Design review of a minibinder against a probable nicotinate-nucleotide adenylyltransferase

The target is a probable nicotinate-nucleotide adenylyltransferase from Alphaproteobacteria, a member of an enzyme family involved in NAD biosynthesis. The site lies mostly in its C-terminal portion, where loops, strands and helices present hydrophobic side chains interspersed with arginines.

Target sequence: MARPVPERSAAGPRPPVHSGLLRDAARWEGRTVGLYGGSFNPGHEGHLHVALEALKRLPVDAVWLMVSPGNPLKDDTDMAPFDARLESARELADRHPGLFASDVENRLGTRYTAETVRALRRFMPKTSFIWMMGADNMATFHLWRDWQDIAMTVPIAIFDRPQYSQHGLSGHLAQRFAANRVPARMIRADRAPAWAFLTIPRHPASATLIRQALGREWHSPAPLTGEQQET

The starting design is a minibinder of 77 residues: GAMMAVDELIETLADYQEGKFKSFEEFYKRAKKARKEARKAIEEDKLYLEEEKEELRQYVRGARLVARIYEKEAKKQ

Predicted complex (target, then binder):
């Protein structure tokens, strides 16, 4: 039985654009990049919120809003052309210096995430990568082509939205790699397999106000005495 | 689950800032109930790591501090 291919076009891969990729590679030496894949059809505040949370909470220097090649094979008739989706991602990225819209899968000529992360490791060996995805993708991650290789190649950060969390945590990724689950603050860019689960509230301004009110206690690893007295 | 209960608490704080309550007292009553429900949901959760549950507890603790800030602002008027 064929496994579904996540949102990737069935069109053949394009030849790599080595000169452009090599210039990008030099820029990223010694840095850690969060890979946030998606269609960005269009990019929206939810994408921005996840990317900004990644910059705050993961050991990444930047997040790539990695626009999927999609569309020419008409897998989704509502899919805007790639260039429009890339421009949409670029408009989001312009709102923070740590965010970058990326066409890297087109440059690599890759169709599947496993191919993409392996190629990035090969062509950018001095750059570290962390794969980012939503909990909605976590539940079906085991259906992605070579999904275990993805987990063995790069650490995975999963961003939990309230409606998805319980299904993902009892799914195949969580079971197969149960020994490799770490708290989000302990994820290391150079260690795979590893995965972390990050909660993302729907209201970033209020979440930020809460974190500011707690100050240094926000990152405490031990229970606070106040939790015993909340009545 | 636990994340949903915490998110509802955070939403209650946002709703107050947006003027969706008739009074601070109505907000505070709703927020206190939401904090209680969130703490219960966190402690009954079986899927999060303890450090992840502690992060959710910090949202609950901090929400109480924010509610006190709102209280002080309401009394100045």
């Amino acid at each position: 039985m064929a496994r579904p291919v996540p949102e990737r076009s069935a069109a053949g891969p394009r030849p790599p654009v080595h000169s452009g990729l090599l210039r990008d590679a030099a820029r990223w030496e010694g840095r850690t990049v969060g890979l946030y894949g998606g269609s960005f059809n269009p990019g929206h505040e939810g994408h921005l919120h996840v990317a900004l949370e990644a910059l705050k909470r993961l050991p990444v220097d930047a997040v790539w809003l990695m626009v999927s090649p999609g569309n020419p094979l008409k897998d989704d008739t509502d899919m805007a052309p790639f260039d429009a989706r890339l421009e949409s991602a670029r408009e989001l990225a312009d709102r923070h210096p740590g965010l970058f819209a990326s066409d890297v899968e087109n440059r690599l000529g890759t169709r599947y995430t496993a191919e993409t992360v392996r190629a990035l490791r090969r062509f950018m060996p001095k750059t570290s990568f962390i794969w980012m995805m939503g909990a909605d993708n976590m539940a079906t991650f085991h259906l992605w082509r070579d999904w275990q290789d993805i987990a063995m190649t790069v650490p995975i950060a999963i961003f939990d939205r309230p409606q998805y969390s319980q299904h993902g945590l009892s799914g195949h990724l969580a079971q197969r790699f149960a020994a490799n689950r770490v708290p989000a603050r302990m994820i290391r860019a150079d260690r795979a397999p590893a995965w972390a689960f990050l909660t993302i509230p729907r209201h970033p301004a209020s979440a930020t106000l809460i974190r500011q009110a707690l100050g240094r206690e926000w990152h405490s690893p031990a229970p606070l005495t106040g939790e015993q007295q909340e009545t | 689950g636990a994340m949903m209960a915490v998110d509802e608490l955070i939403e209650t704080l946002a709703d107050y800032q947006e003027g969706k309550f008739k009074s601070f007292e109505e907000f505070y009553k709703r927020a206190k109930k939401a904090r209680k429900e969130a703490r219960k949901a966190i402690e009954e959760d079986k899927l999060y790591l303890e450090e992840e549950k502690e992060e959710l507890r910090q949202y609950v603790r901090g929400a109480r501090l924010v509610a006190r800030i709102y209280e002080k602002e309401a009394k100045k008027q």

Binder helix 1 lies against target P162 and the stretch from T199 to I210. The loop after helix 2 meets target D160, Q166 and R181 through P183, while helix 3 runs along the target's helical surface from A207 to W218. All structures and binding effects described here are predictions, and nothing has been measured. Each round applies substitutions to the incumbent, the best design so far.

Round 1 tests D7G/Q58M, and predicted binding is reduced. In helix 1, binder D7 forms a salt bridge with target R202 and a hydrogen bond to its backbone, whereas glycine only grazes target P162. In helix 3, M58 keeps the contact with target L214 but loses the glutamine's packing on W218 and its hydrogen bond to the E217 backbone. Either loss could account for the result, and the starting design remains the incumbent.

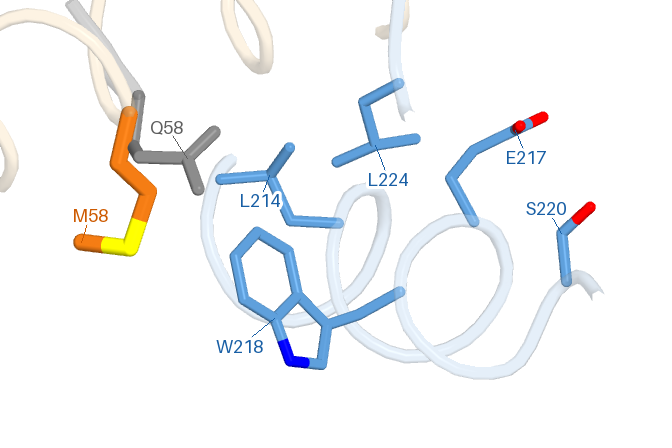
Q58M near target L214, E217 and W218, with the old side chain in gray, the new one in orange and target residues in blue. Here and below, any dashes link polar atoms that lie close in one sampled model; the text goes by what most predictions agree on, which may be fewer bonds.

Round 2, E51F/G62S/V66F, gives a much poorer predicted binder that cannot be placed reliably on the target. Phenylalanine at 51 cannot keep the glutamate's salt bridge with target R185. Further along helix 3, G62 and V66 both lie near target I210, so larger residues may crowd that surface, although the three effects cannot be separated.

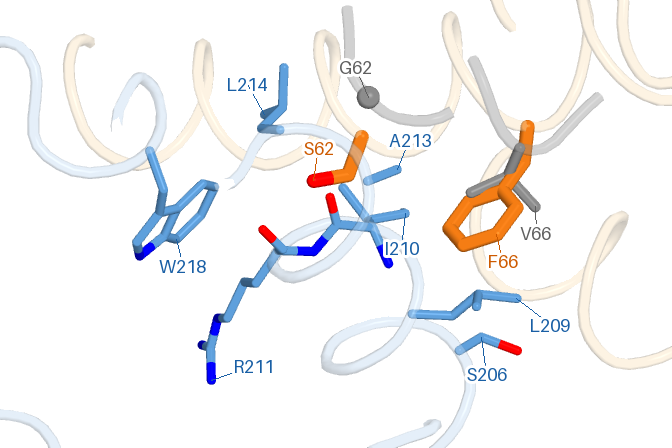
V66F and G62S overlaid on the incumbent's pose, beside target L209, I210, A213 and L214.

In round 3, Y59I alone reduces predicted binding. The tyrosine reaches from helix 3 to target P201, A207, I210 and W218 and hydrogen-bonds to R211. Isoleucine makes only glancing contact with P201 and I210, and neighboring binder Q58 loses its hold on target L214 and E217. Hydrophobic character alone seems insufficient here without the ring's reach or its hydroxyl.

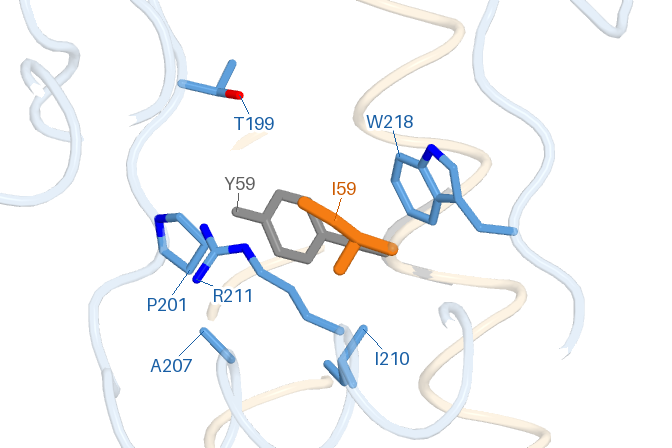
Y59I among target P201, A207, I210, R211 and W218.

Round 4 makes M3F in helix 1, and predicted binding is greatly improved. Methionine already rests against target P162, T199, I200 and P201. Phenylalanine keeps these contacts and extends them to D160 and R161, while binder Q58 gains a hydrogen bond to the target S220 backbone. The broad, rigid ring probably fills the space between these two target segments better than a flexible chain does. The M3F design becomes the incumbent.

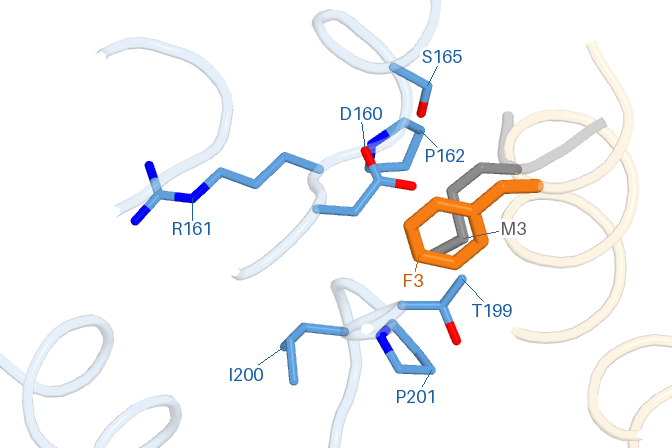
M3F with target D160 through P162 and T199 through P201.

With L49E, round 5 yields a poorer predicted binder. This leucine in the binder loop lies across target R181, V182 and P183, but glutamate touches only R181 and forms no salt bridge with it. Binder L47 also loses its backbone hydrogen bond to R181, and binder Y48 leaves target T199. Despite the nearby arginine, nonpolar packing appears more useful here than a negative charge.

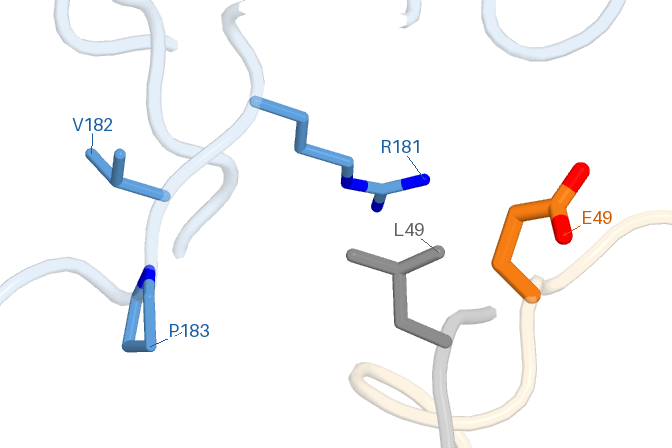
L49E beside target R181, V182 and P183.

Round 6 combines F3D/L49W/E51W and reduces predicted binding. Aspartate at 3 gains a hydrogen bond to target S165, but gives up most of the ring's packing and brings a negative charge close to target D160. Binder W49 touches only target R181, while W51 covers R181 through P183 at the cost of the R185 salt bridge. Lost packing and poorer charge matching are both plausible causes.

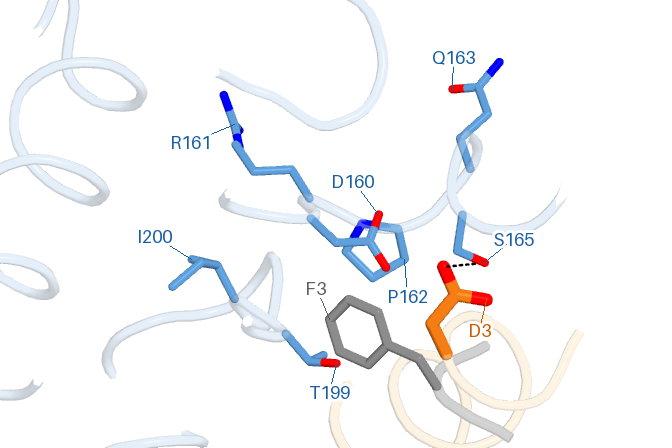
F3D near target D160, P162, S165 and T199.

In round 7, A14Y/E52V sharply reduces predicted binding, leaving no dependable model of the complex. Binder A14 sits against target H203, where a tyrosine may not fit. At the start of helix 3, valine removes the carboxylate that pairs with target R181. Which substitution matters more is unresolved.

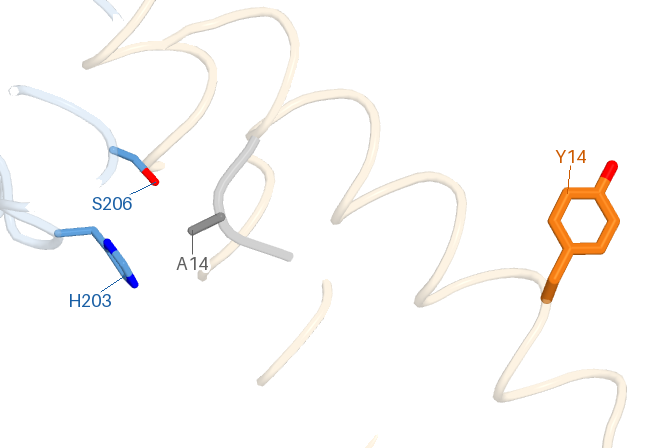
A14Y overlaid on the incumbent's pose, with target H203 and S206.

Round 8 tries L47P/G62A, a much poorer predicted binder whose position on the target is uncertain. Binder L47 contacts target S165, Q166 and L169 and makes a backbone hydrogen bond to R181. Proline could shorten that reach and reshape the loop. Alanine adds bulk where helix 3 passes close to the target, as serine does in round 2, but neither round isolates position 62.

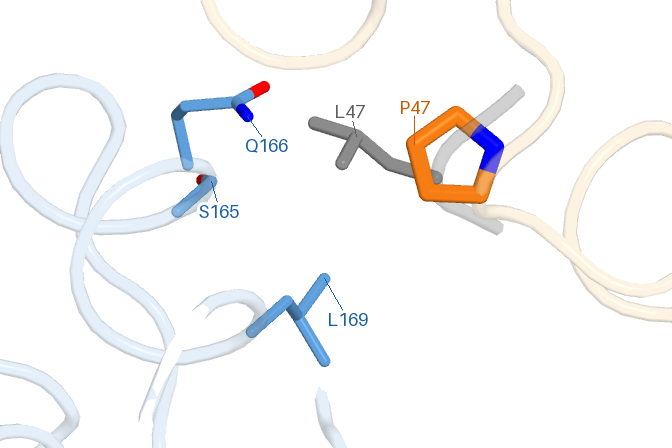
L47P overlaid on the incumbent's pose, near target S165, Q166 and L169.

Round 9 introduces D7Q/R61E/L65K, and predicted binding is reduced. Binder Q7 keeps the hydrogen bond to the target R202 backbone and adds contact with P201, but loses the salt bridge. In helix 3, E61 still touches target L214, and K65 retains contact with A213 and L214 while pairing with E217. That new pair may fail to offset the lost charge at 7, or the helix 3 substitutions may carry costs that the contacts do not show.

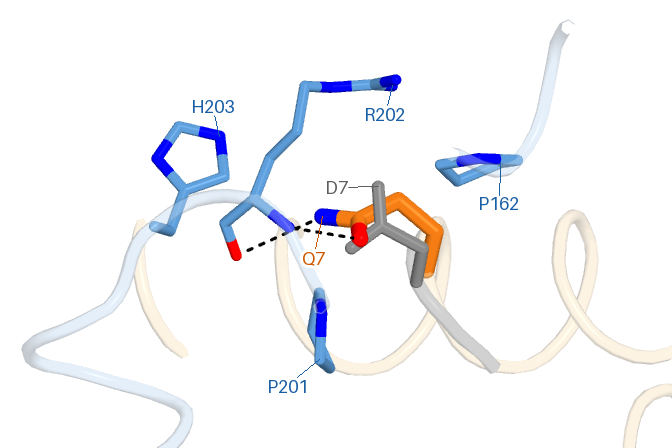
D7Q alongside target P162, P201, R202 and H203.

Y48W/Q58Y, in round 10, makes a far poorer predicted binder. Tryptophan at 48 still lies against target F197 and T199 but loses the tyrosine's hydrogen bonds to D160 and S165. Binder Y58 spreads over target R211, L214 and R216 through W218, exchanging backbone hydrogen bonds at W218 and S220 for one at R216, and binder Y59 loses contact with W218. The added aromatic surface seems a poor trade for the interactions it displaces.

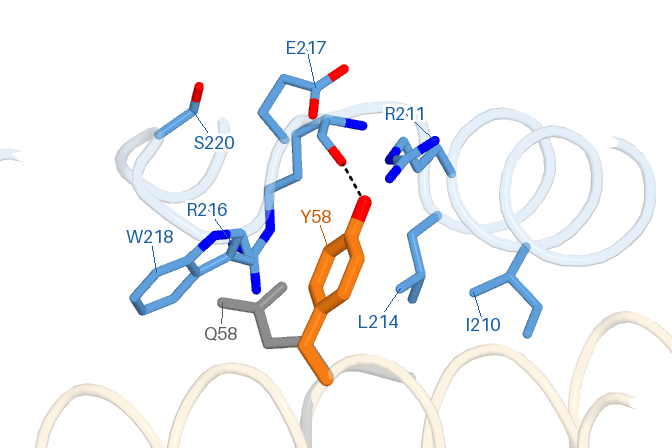
Q58Y among target R211, L214, R216, E217, W218 and S220.

Round 11 pairs E52Q/L65W, and predicted binding is greatly reduced, with no trustworthy placement of the binder. Glutamine resembles E52 in shape but lacks the charge for its salt bridge with target R181. Tryptophan may also be too large for the spot that binder L65 occupies against target A213 and L214.

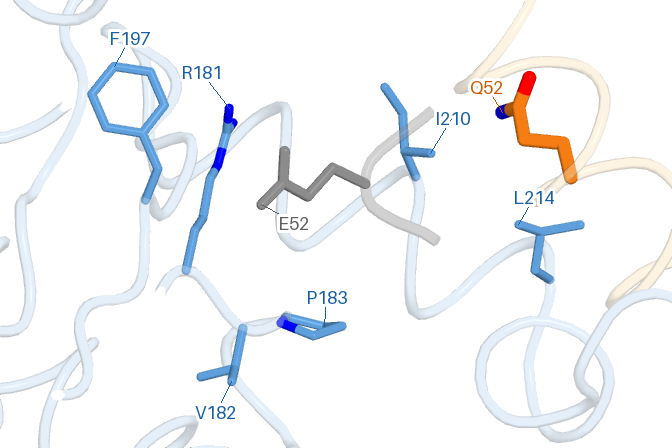
E52Q overlaid on the incumbent's pose, with target R181, V182, P183 and F197.

Round 12 tests E11K/E43K, which improves predicted binding. Position 11 in helix 1 touches target H203 both before and after, and position 43 in helix 2 has no persistent target contact in either form. Elsewhere, the backbone of binder A14 gains a hydrogen bond to target S206, while binder Q58 loses one to the W218 backbone. These contacts do not clearly explain the gain. Both lysines join F3 in the incumbent.

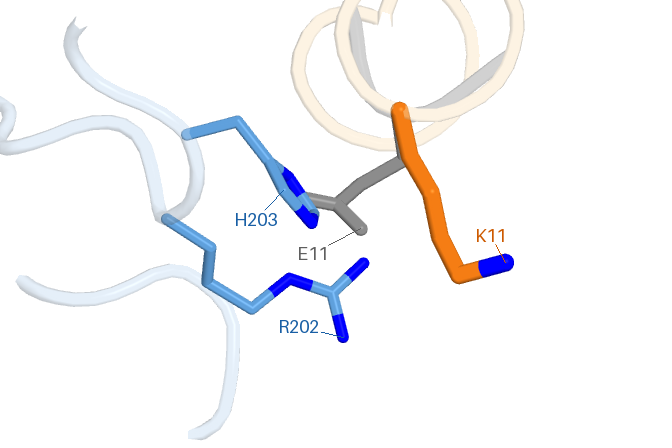
E11K next to target R202 and H203.

In round 13, I10E/L49Y/E51Q produces a much poorer predicted binder with no well-defined binding orientation. Glutamate puts a charge where binder I10 rests on target P201 and S206, tyrosine enlarges the loop residue lying over target R181 through P183, and glutamine removes the charge paired with target R185. Any of these could contribute.

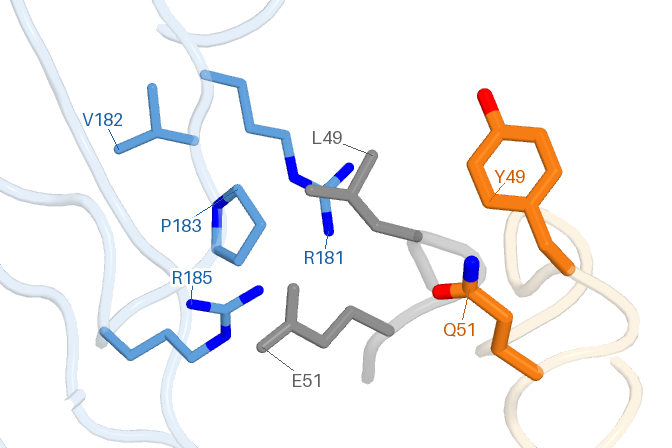
L49Y and E51Q overlaid on the incumbent's pose, by target R181, V182, P183 and R185.

Round 14 applies E51D/Q58K/I69K, and the result is a better predicted binder. The shorter acid at 51 preserves both the contact with target P183 and the R185 salt bridge. Lysine at 58 keeps the packing on target L214 and W218 and hydrogen-bonds to the backbones of E217, W218 and S220, where the incumbent's glutamine bonds only to E217. An ammonium group on a long chain suits a cluster of backbone carbonyls, making this a plausible source of the gain, though it is not tested alone. Position 69 makes no lasting target contact, and binder V66 and Y70 lose touch with target L209. All three substitutions are carried forward.

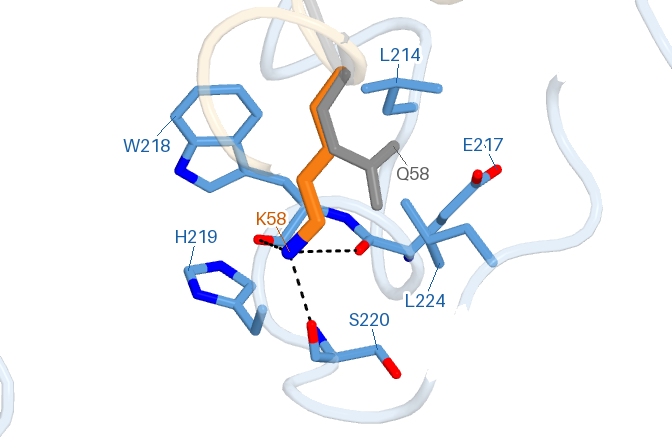
Q58K with target L214 and E217 through S220.

Round 15 makes K11E/E52D, and predicted binding is reduced. Aspartate at 52 touches target P183 and hydrogen-bonds to the A184 backbone but no longer pairs with R181, suggesting that length matters here as well as charge. Restoring glutamate at 11 shifts its contact from target H203 to R202, and the bond between binder A14 and target S206 disappears. Because this partly reverses round 12, the loss cannot be assigned to E52D alone.

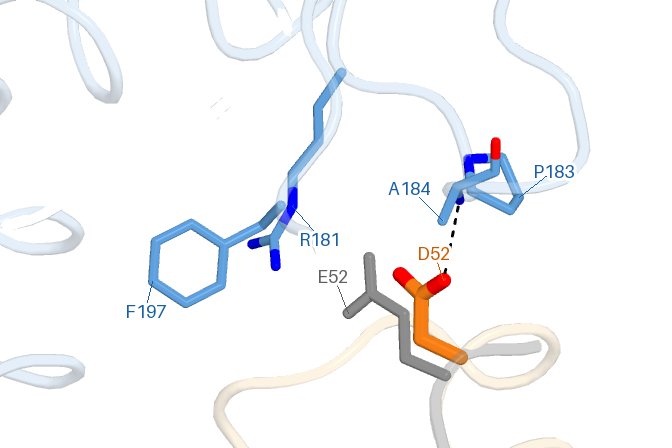
E52D near target R181, P183, A184 and F197.

In round 16, D7W/K58F greatly reduces predicted binding. Binder W7 still lies against target P162 and R202 but has neither the salt bridge nor the backbone hydrogen bond. Nearby, binder E8 loses its own bridge to R202, and binder F3 loses contact with target P201. Phenylalanine at 58 touches target R211 and L214 but gives up W218 and all of the lysine's hydrogen bonds. As in round 1, removing polar interactions at both positions appears costly.

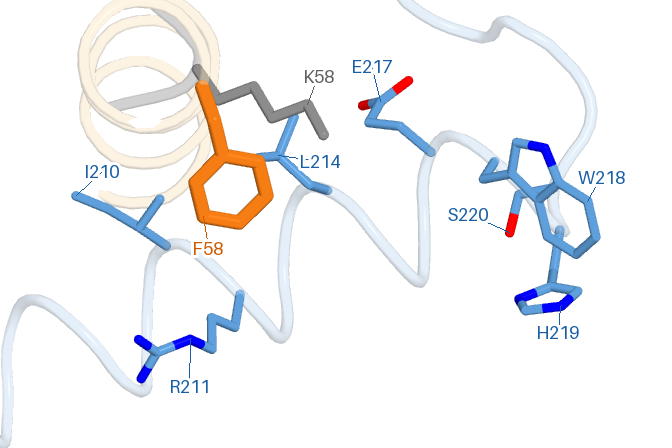
K58F among target R211, L214, E217, W218 and S220.

Round 17 tries I10F/L49D/V60K, giving a far poorer predicted binder for which no reliable complex emerges. Phenylalanine may overfill the space that binder I10 occupies against target P201, S206 and I210. Aspartate at 49 probably sacrifices nonpolar packing, as glutamate does in round 5. Binder V60 has no consistent target contact, so any effect of lysine there may be indirect.

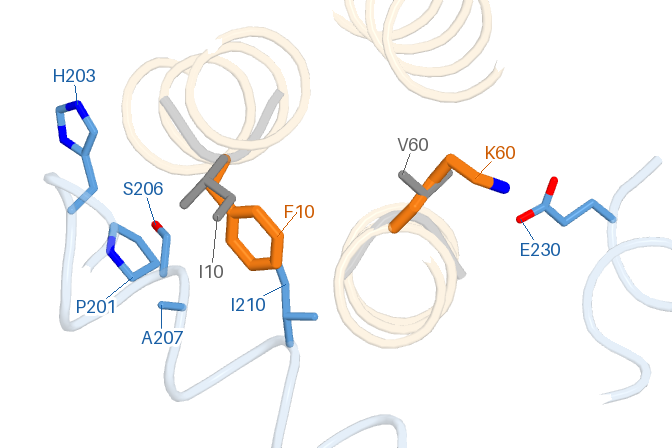
I10F and V60K overlaid on the incumbent's pose, with target P201, S206, I210 and E230.

The best design overall is the incumbent from round 14, which carries M3F/E11K/E43K/E51D/Q58K/I69K and is a much better predicted binder than the starting design.

Final sequence: GAFMAVDELIKTLADYQEGKFKSFEEFYKRAKKARKEARKAIKEDKLYLEDEKEELRKYVRGARLVARKYEKEAKKQ

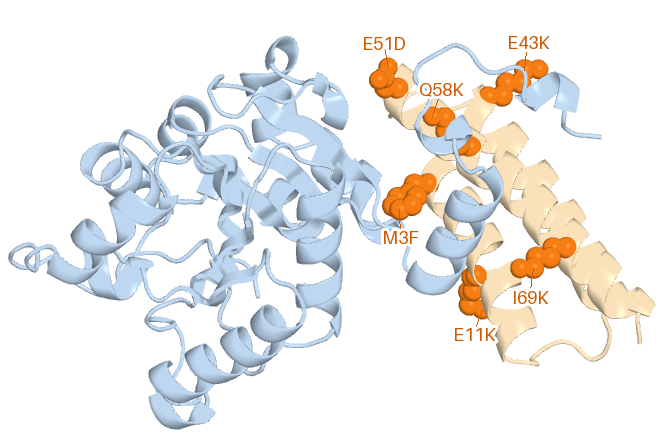
The final complex, with the target in pale blue, the binder in pale orange and side chains that differ from the start as orange spheres.

The predictions favor a binder with phenylalanine at 3 between the target's D160 to P162 and T199 to P201 segments, tyrosine at 59 reaching target R211, and leucine at 49 across target R181 to P183. These preferences have the clearest support because each rests on a single substitution. Combined substitutions suggest keeping acids opposite the target's arginines: aspartate at 7 for R202, aspartate or glutamate at 51 for R185, and glutamate at 52 for R181. They also favor lysine at 58 to bond with the target backbone around W218, and retaining binder I10, L47 and Y48. Lysines at 11, 43 and 69 accompany improved predicted binding, but their roles are unclear.

The predictions argue against acids at the packing positions 3, 10 and 49, and against trading the polar side chains at 7, 51 and 58 for aromatic rings. More tentatively, since these changes only appear in combination, they disfavor proline at 47 and added bulk at 14, 62, 65 and 66.